How does an antibody grip a surface where greasy side chains sit right beside acidic ones? That is the problem at this largely helical site on the flagellar protein FliT from Moritella. Covering a leucine or a phenylalanine is usually favorable, but covering the aspartate next door strips away its water, and something has to pay for that. Every structure and outcome we will see is computed, and none has been measured at the bench.

Here is the target: MIDLKAALMVDITALSEQAQVALLTEDFDNCDILLQQRQEFIEQLVNLTSPLAADTVAYLTQIITDDTGEINKLTTAKSALESQQMTTKRHAKSIDRYLAIKQF

And here is the starting antibody Fv: VH: QVQLVQSGAEVKKPGASVKVSCKASGYTFTTYYIHWVRQAPGQGLEWMGYIRPLIGEAKYHQNFKDRVTMTRDTSISTAYMELSRLRSDDTAVYYCARADKGLELLTGFGYWGQGTTVTVSS VL: DIVMSQSPSSLSASVGDRVTITCKSSQSLYYDDLGKNVLAWYQQKPGKSPKLLIYWASTRASGVPDRFSGSGSGTDFTLTISSLQPEDFATYYCQQALNDYTFGQGTKLEIK

The predicted pose of the binder on its target:
Amino acid sequence: MIDLKAALMVDITALSEQAQVALLTEDFDNCDILLQQRQEFIEQLVNLTSPLAADTVAYLTQIITDDTGEINKLTTAKSALESQQMTTKRHAKSIDRYLAIKQF
Amino acid sequence: QVQLVQSGAEVKKPGASVKVSCKASGYTFTTYYIHWVRQAPGQGLEWMGYIRPLIGEAKYHQNFKDRVTMTRDTSISTAYMELSRLRSDDTAVYYCARADKGLELLTGFGYWGQGTTVTVSS
Amino acid sequence: DIVMSQSPSSLSASVGDRVTITCKSSQSLYYDDLGKNVLAWYQQKPGKSPKLLIYWASTRASGVPDRFSGSGSGTDFTLTISSLQPEDFATYYCQQALNDYTFGQGTKLEIK
């Protein structure tokens, strides 16, 4: 029997990891695609049962915490680059995509 | 528009292997499992297994576990099914299929390839 | 494996008739986390790929005419065609999606 919650969590975790690798290698278009896919899976996980079980809430909360940490790092790096008058539009695009991630 | 386009018909001898391809378009390939289903002439549908394109993990029905390999190449949005040690009763049409909605919300297969006829004869 | 048994194996009916096809599973198809019975119905015409008609026992797939409906729960399921049309000549399959996606053996519908 397939465990739908577990299958979705595995894929959401894989997408998060692949998006971070894409971000670190400055593959910003791929990072955006991966985060869009992850959002679709998160929506499926949330819609699967209502109200959500405690373990599902904890799992999603950890994703939000991790994303917030990445947004803070990127925001700091963007500010440093703008102060040095560098024109790295690809980093700014990645930050904008992270800020668009929906909460459940 | 979602499409699954399979490779062409194959004629094989007993003991050989066949590798069928399924090229996906019109959606993000890694979002959905690709299932493989076969149908012998005049017979019903038989599920063989699936590949999870995101992570490359496959699950096989027990009847095929020792002879089937399912893989994918995400760079060209293509899934593959290879069946080895072919027998005459492996003569069938082989289909790839994708779920209608969501990841595996168990919604049945809304999208099917056109089928690949594999004939195994001496 | 979950065994899926369809009945009848074949039937003949006239245009306009109400047709029912039954499907029985060897165990319950109710999936608690989803709140659905994970059963699908397919139509297949000769030389063509199967077409999904119904999923979750009773949800009609997009583009499927209203005359097709599914019902049942647990182990007993029914596909109904409320007013048979000439294009409904086909073989119909049920499928469980709880474990290893087993199909029923099929029901051939012939129109008189």

Numbering runs sequentially along each chain, with no antibody scheme. Each round mutates the best design so far, which we will call the parent sequence.

Round one pairs heavy-chain T31I with heavy-chain R52W. The threonine rests against target F41, while the arginine forms a salt bridge with target D11 and a hydrogen bond to the backbone of target A7. Together, the mutations are predicted to weaken binding severely. No reliable pose emerges. Tryptophan cannot replace the positive charge, which is a plausible cause, though the isoleucine may contribute.

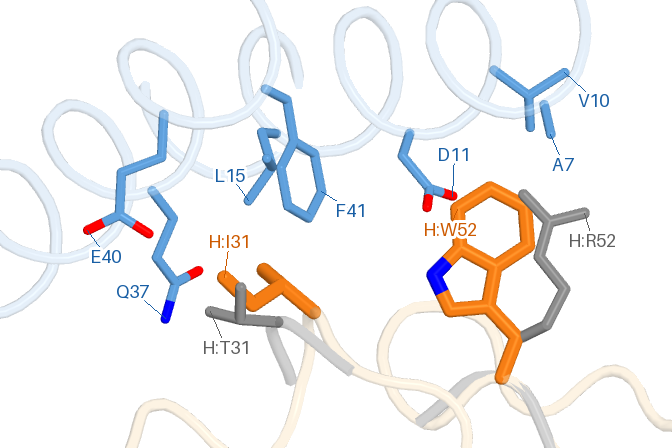
Heavy-chain T31I and R52W are overlaid on the parent pose near target A7, D11 and F41, with old side chains gray, new ones orange and target residues blue. Throughout, dashed lines are the polar contacts of just the one model drawn; the text follows the consensus of the predictions, so the two can differ.

In round two we move to CDR-H3 for heavy-chain L105N, changing a leucine that lies against target Q44. This is predicted to impair binding greatly, and the variant cannot be placed with confidence. An amide might seem a natural partner for glutamine, but the leucine's nonpolar bulk probably matters more.

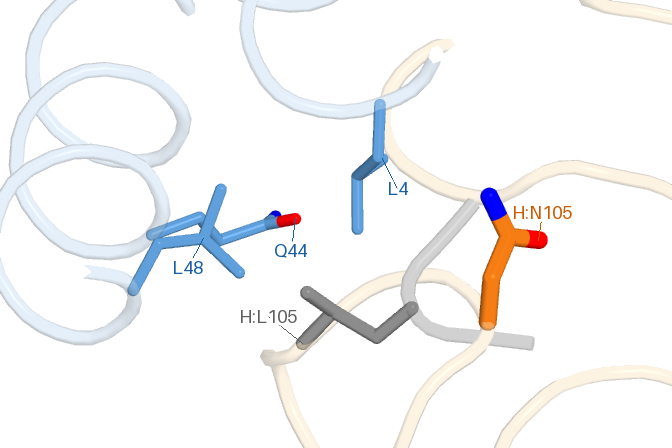
Heavy-chain L105N is shown with target L4, Q44 and L48.

Round three makes light-chain L34V and L98V, at leucines that touch target L4 and M1, respectively. The pair is predicted to weaken binding. The new contacts are uncertain. Valine is shorter and branches closer to the backbone, so it may fit less well at either position.

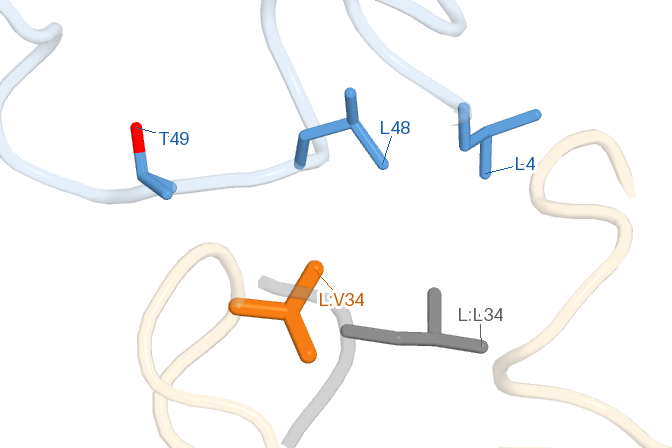
Light-chain L34V appears with target L4, L48 and T49.

Round two and round three changed residues in contact. Round four, heavy-chain E57L, changes a CDR-H2 glutamate with no steady partner on the target. The mutation is predicted to impair binding, and it leaves no dependable pose. The contacts do not explain this result.

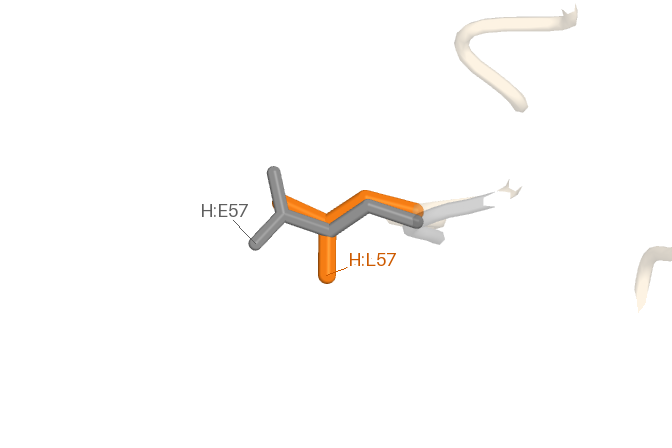
Heavy-chain E57L is shown with no target residue near enough to draw.

For round five, take heavy-chain Y33I and L106I. The tyrosine only grazes target I2, A7 and D11, and the leucine just brushes target I2. Predicted binding is about the same, so we keep the parent sequence.

The pose does shift. Heavy-chain I33 has no steady partner, but heavy-chain I106, L103 and L105 now meet target L4, and heavy-chain L103 also leans on target Q44. Meanwhile, heavy-chain T31 and L103 leave target F41, and light-chain L34 leaves target L4. The gains and losses seem to cancel.

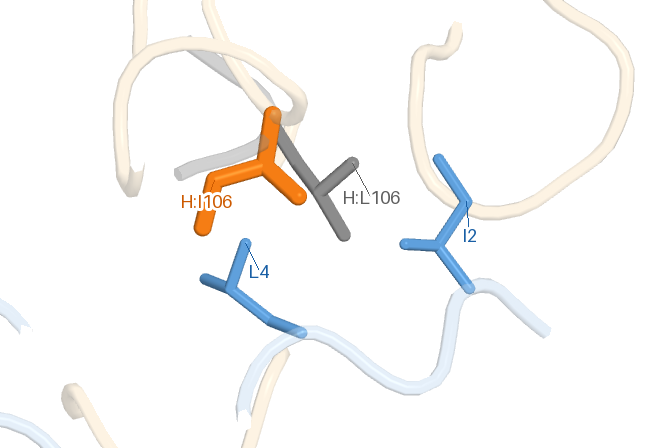
Heavy-chain L106I is drawn beside target I2 and L4.

Round six is heavy-chain L103N. This leucine nestles against target L8, D11 and F41, and its backbone hydrogen-bonds to target Q44. Asparagine here is predicted to weaken binding. We have no trustworthy pose, but a small polar group is probably a poor cover for the target's leucine and phenylalanine.

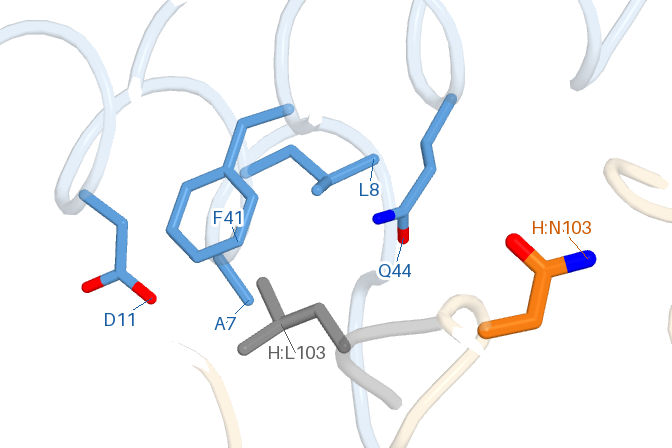
Heavy-chain L103N is overlaid on the parent pose near target L8, D11, F41 and Q44.

Round seven brings heavy-chain Y33Q and L106F, where both old residues skim target I2 and the tyrosine also skims target A7 and D11. The combination is predicted to impair binding sharply, with no clear placement of the antibody. Since isoleucines were tolerated at both positions, the trouble may be glutamine's polarity, phenylalanine's bulk, or both.

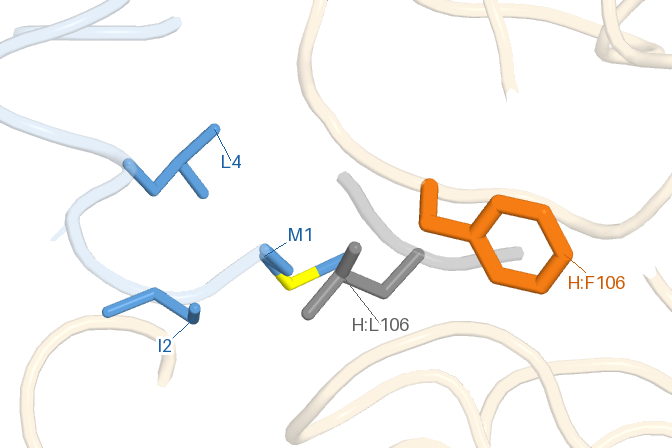
Heavy-chain L106F appears with target M1, I2 and L4.

In round eight, heavy-chain R52K comes with light-chain D33F. The arginine engages target D11 and the A7 backbone, while the aspartate sits near the like charge of target D3. These changes are predicted to weaken binding greatly, and the pose is unresolved. Any relief from charge repulsion is apparently outweighed, though this pair cannot tell us by which mutation.

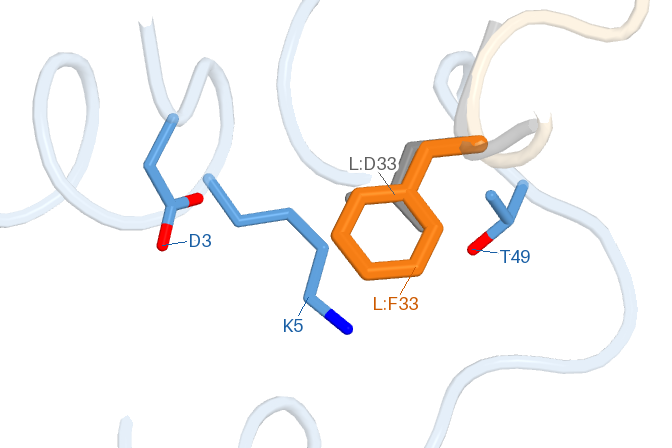
Light-chain D33F is overlaid on the parent pose near target D3, K5 and T49.

Round nine makes heavy-chain R52K alone, at that same partner of target D11 and A7. By itself, it is predicted to impair binding severely, again without a reliable pose. Positive charge, then, appears insufficient. Arginine's flat guanidinium group can donate hydrogen bonds to a carboxylate and a backbone carbonyl at once, and lysine may lack the reach and geometry to do that here.

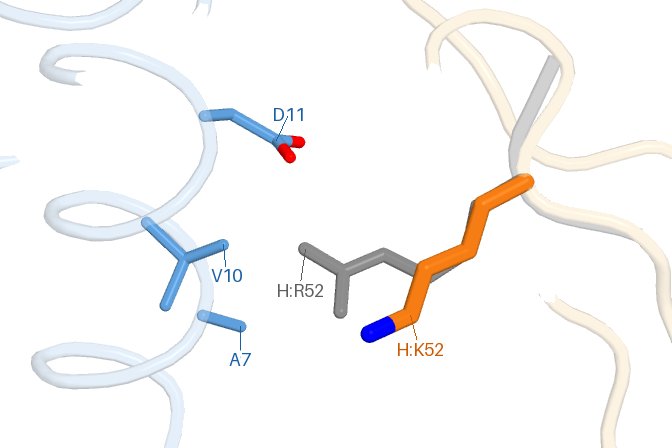
Heavy-chain R52K is overlaid on the parent pose with target A7, V10 and D11.

Round ten combines heavy-chain T31V and L103R. Both old residues touch target F41, and the leucine also contacts target L8, D11 and Q44. The result is a predicted weakening of binding, with the new contacts uncertain. Like asparagine, arginine may be too polar for the leucine's place, but we cannot separate its effect from the valine's.

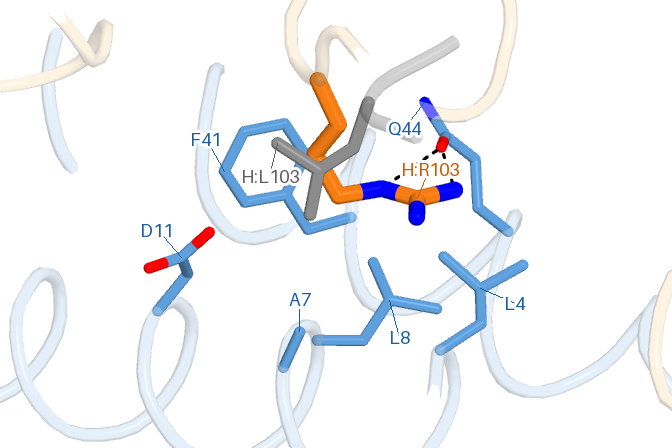
Heavy-chain L103R is shown among target L8, D11, F41 and Q44.

Round eleven joins heavy-chain L106Q, at the fringe of target I2, with light-chain D33A, near target D3. This pair is predicted to impair binding and yields no convincing pose. Glutamine may suit its nonpolar neighbor poorly, or the aspartate may help shape its own loop.

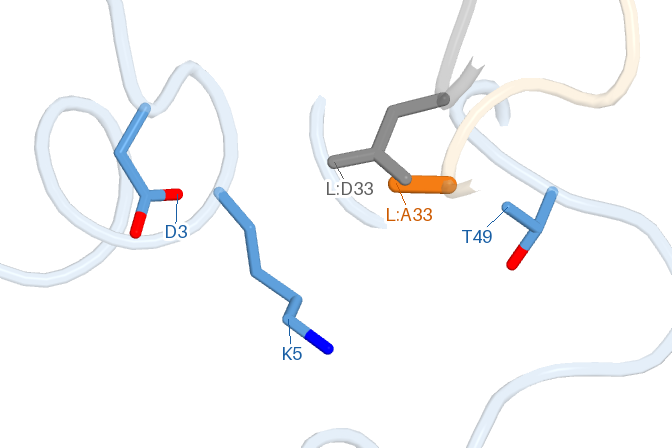
Light-chain D33A appears with target D3, K5 and T49.

Round twelve takes us to CDR-L3 for light-chain L98Y and N99D. The leucine lies against target M1, and the asparagine hydrogen-bonds to that residue's backbone. The pair is predicted to strengthen binding, and both mutations enter the parent sequence.

Both new residues contact target M1, and light-chain Y98 makes a backbone-to-backbone hydrogen bond with target I2. The loop may sit more snugly along the start of the target chain, and the aspartate could favor a positively charged amino terminus. Neither mutation can claim the credit alone.

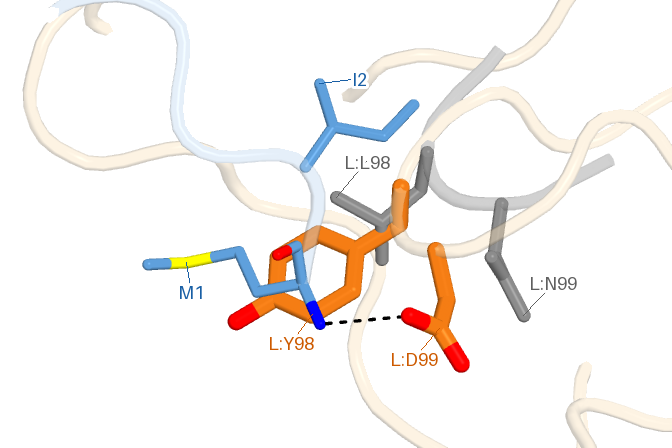
Light-chain L98Y and N99D are drawn with target M1 and I2.

Round thirteen is heavy-chain E104N. In the current parent sequence, this glutamate makes only glancing contact with target L4. The mutation is predicted to improve binding greatly, so we carry it forward too.

The asparagine itself merely brushes target F41. Elsewhere, heavy-chain T30 gains a hydrogen bond to target Q37, heavy-chain Y33 gains one to target D11, and heavy-chain L105 meets target I2, while light-chain L34 loses target L4 and L48. Perhaps removing a negative charge lets the heavy-chain loops settle better on an acidic surface.

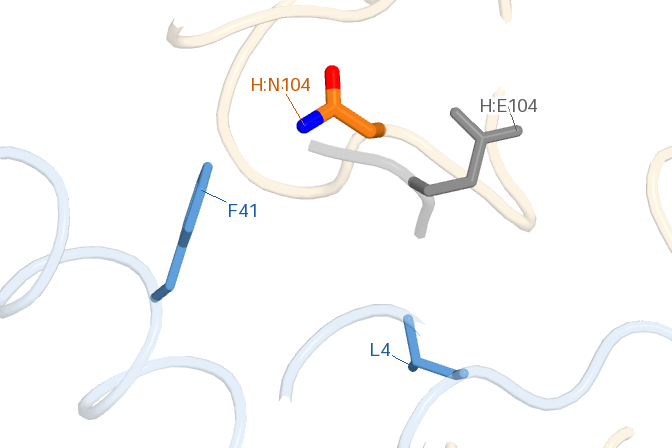
Heavy-chain E104N is shown with target L4 and F41.

In round fourteen, light-chain Y98M replaces the tyrosine that touches target M1 and bonds through its backbone to target I2. This is predicted to leave binding essentially unchanged, and the parent sequence keeps its tyrosine. Methionine makes the same contacts, suggesting that the aromatic ring is dispensable.

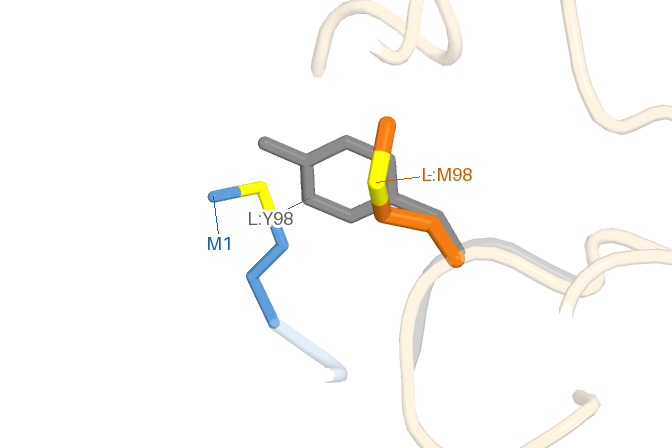
Light-chain Y98M is drawn beside target M1.

Round fifteen is heavy-chain L54H. The leucine lies across target D11, A14, L15 and Q18, with a backbone hydrogen bond to that glutamine. Histidine is predicted to weaken binding, and it is not kept.

It hydrogen-bonds to target D11, still touches target D11 and L15, and retains the backbone bond. But packing against target A14 and Q18 disappears, and heavy-chain T31 loses target Q37 and F41. The new hydrogen bond apparently fails to repay the poorer fit.

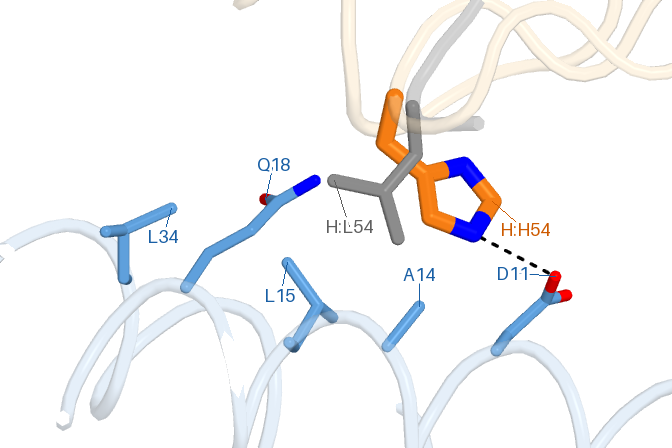
Heavy-chain L54H appears with target D11, A14, L15 and Q18.

The best design overall therefore carries light-chain L98Y and N99D with heavy-chain E104N. Together they are predicted to strengthen binding greatly over the start, although confidence in the modelled interface is only moderate.

Here is its sequence: VH: QVQLVQSGAEVKKPGASVKVSCKASGYTFTTYYIHWVRQAPGQGLEWMGYIRPLIGEAKYHQNFKDRVTMTRDTSISTAYMELSRLRSDDTAVYYCARADKGLNLLTGFGYWGQGTTVTVSS VL: DIVMSQSPSSLSASVGDRVTITCKSSQSLYYDDLGKNVLAWYQQKPGKSPKLLIYWASTRASGVPDRFSGSGSGTDFTLTISSLQPEDFATYYCQQAYDDYTFGQGTKLEIK

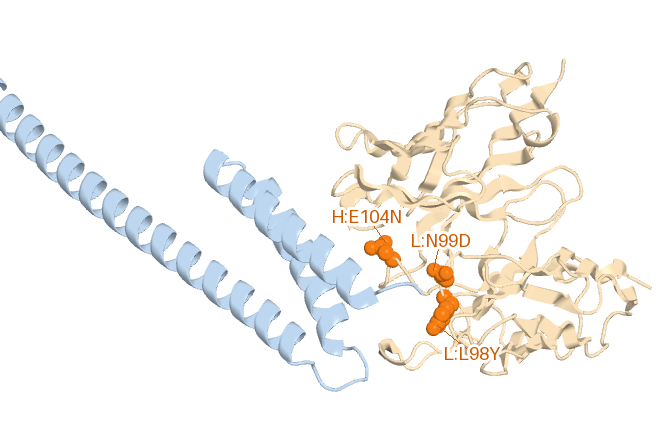
The whole final complex shows the target in pale blue and the antibody in pale orange, with side chains that differ from the start as orange spheres.

So what does this target want? Around target D11, the predictions favor arginine at heavy-chain 52, with leucine at heavy-chain 54 covering the neighboring helix surface. Heavy-chain Y33 also bonds to that aspartate, and heavy-chain T30 and T31 offer hydrogen bonds to target Q37. In CDR-H3, they favor aliphatic side chains at heavy-chain 103, 105 and 106, against target I2, L4 and Q44, and neutral asparagine over glutamate at heavy-chain 104.

At the start of the target chain, the modelled grip mixes packing with backbone hydrogen bonds, using light-chain Y31, tyrosine or methionine at light-chain 98, and aspartate at light-chain 99. Nearby, light-chain D32 and D33 hold target T49 through their backbones.

The predictions argue against lysine at heavy-chain 52, against polar replacements for heavy-chain L54, L103 and L105, and against leucine at heavy-chain 57. Above all, they warn us that a residue with little or no contact can still change the fit of the whole interface.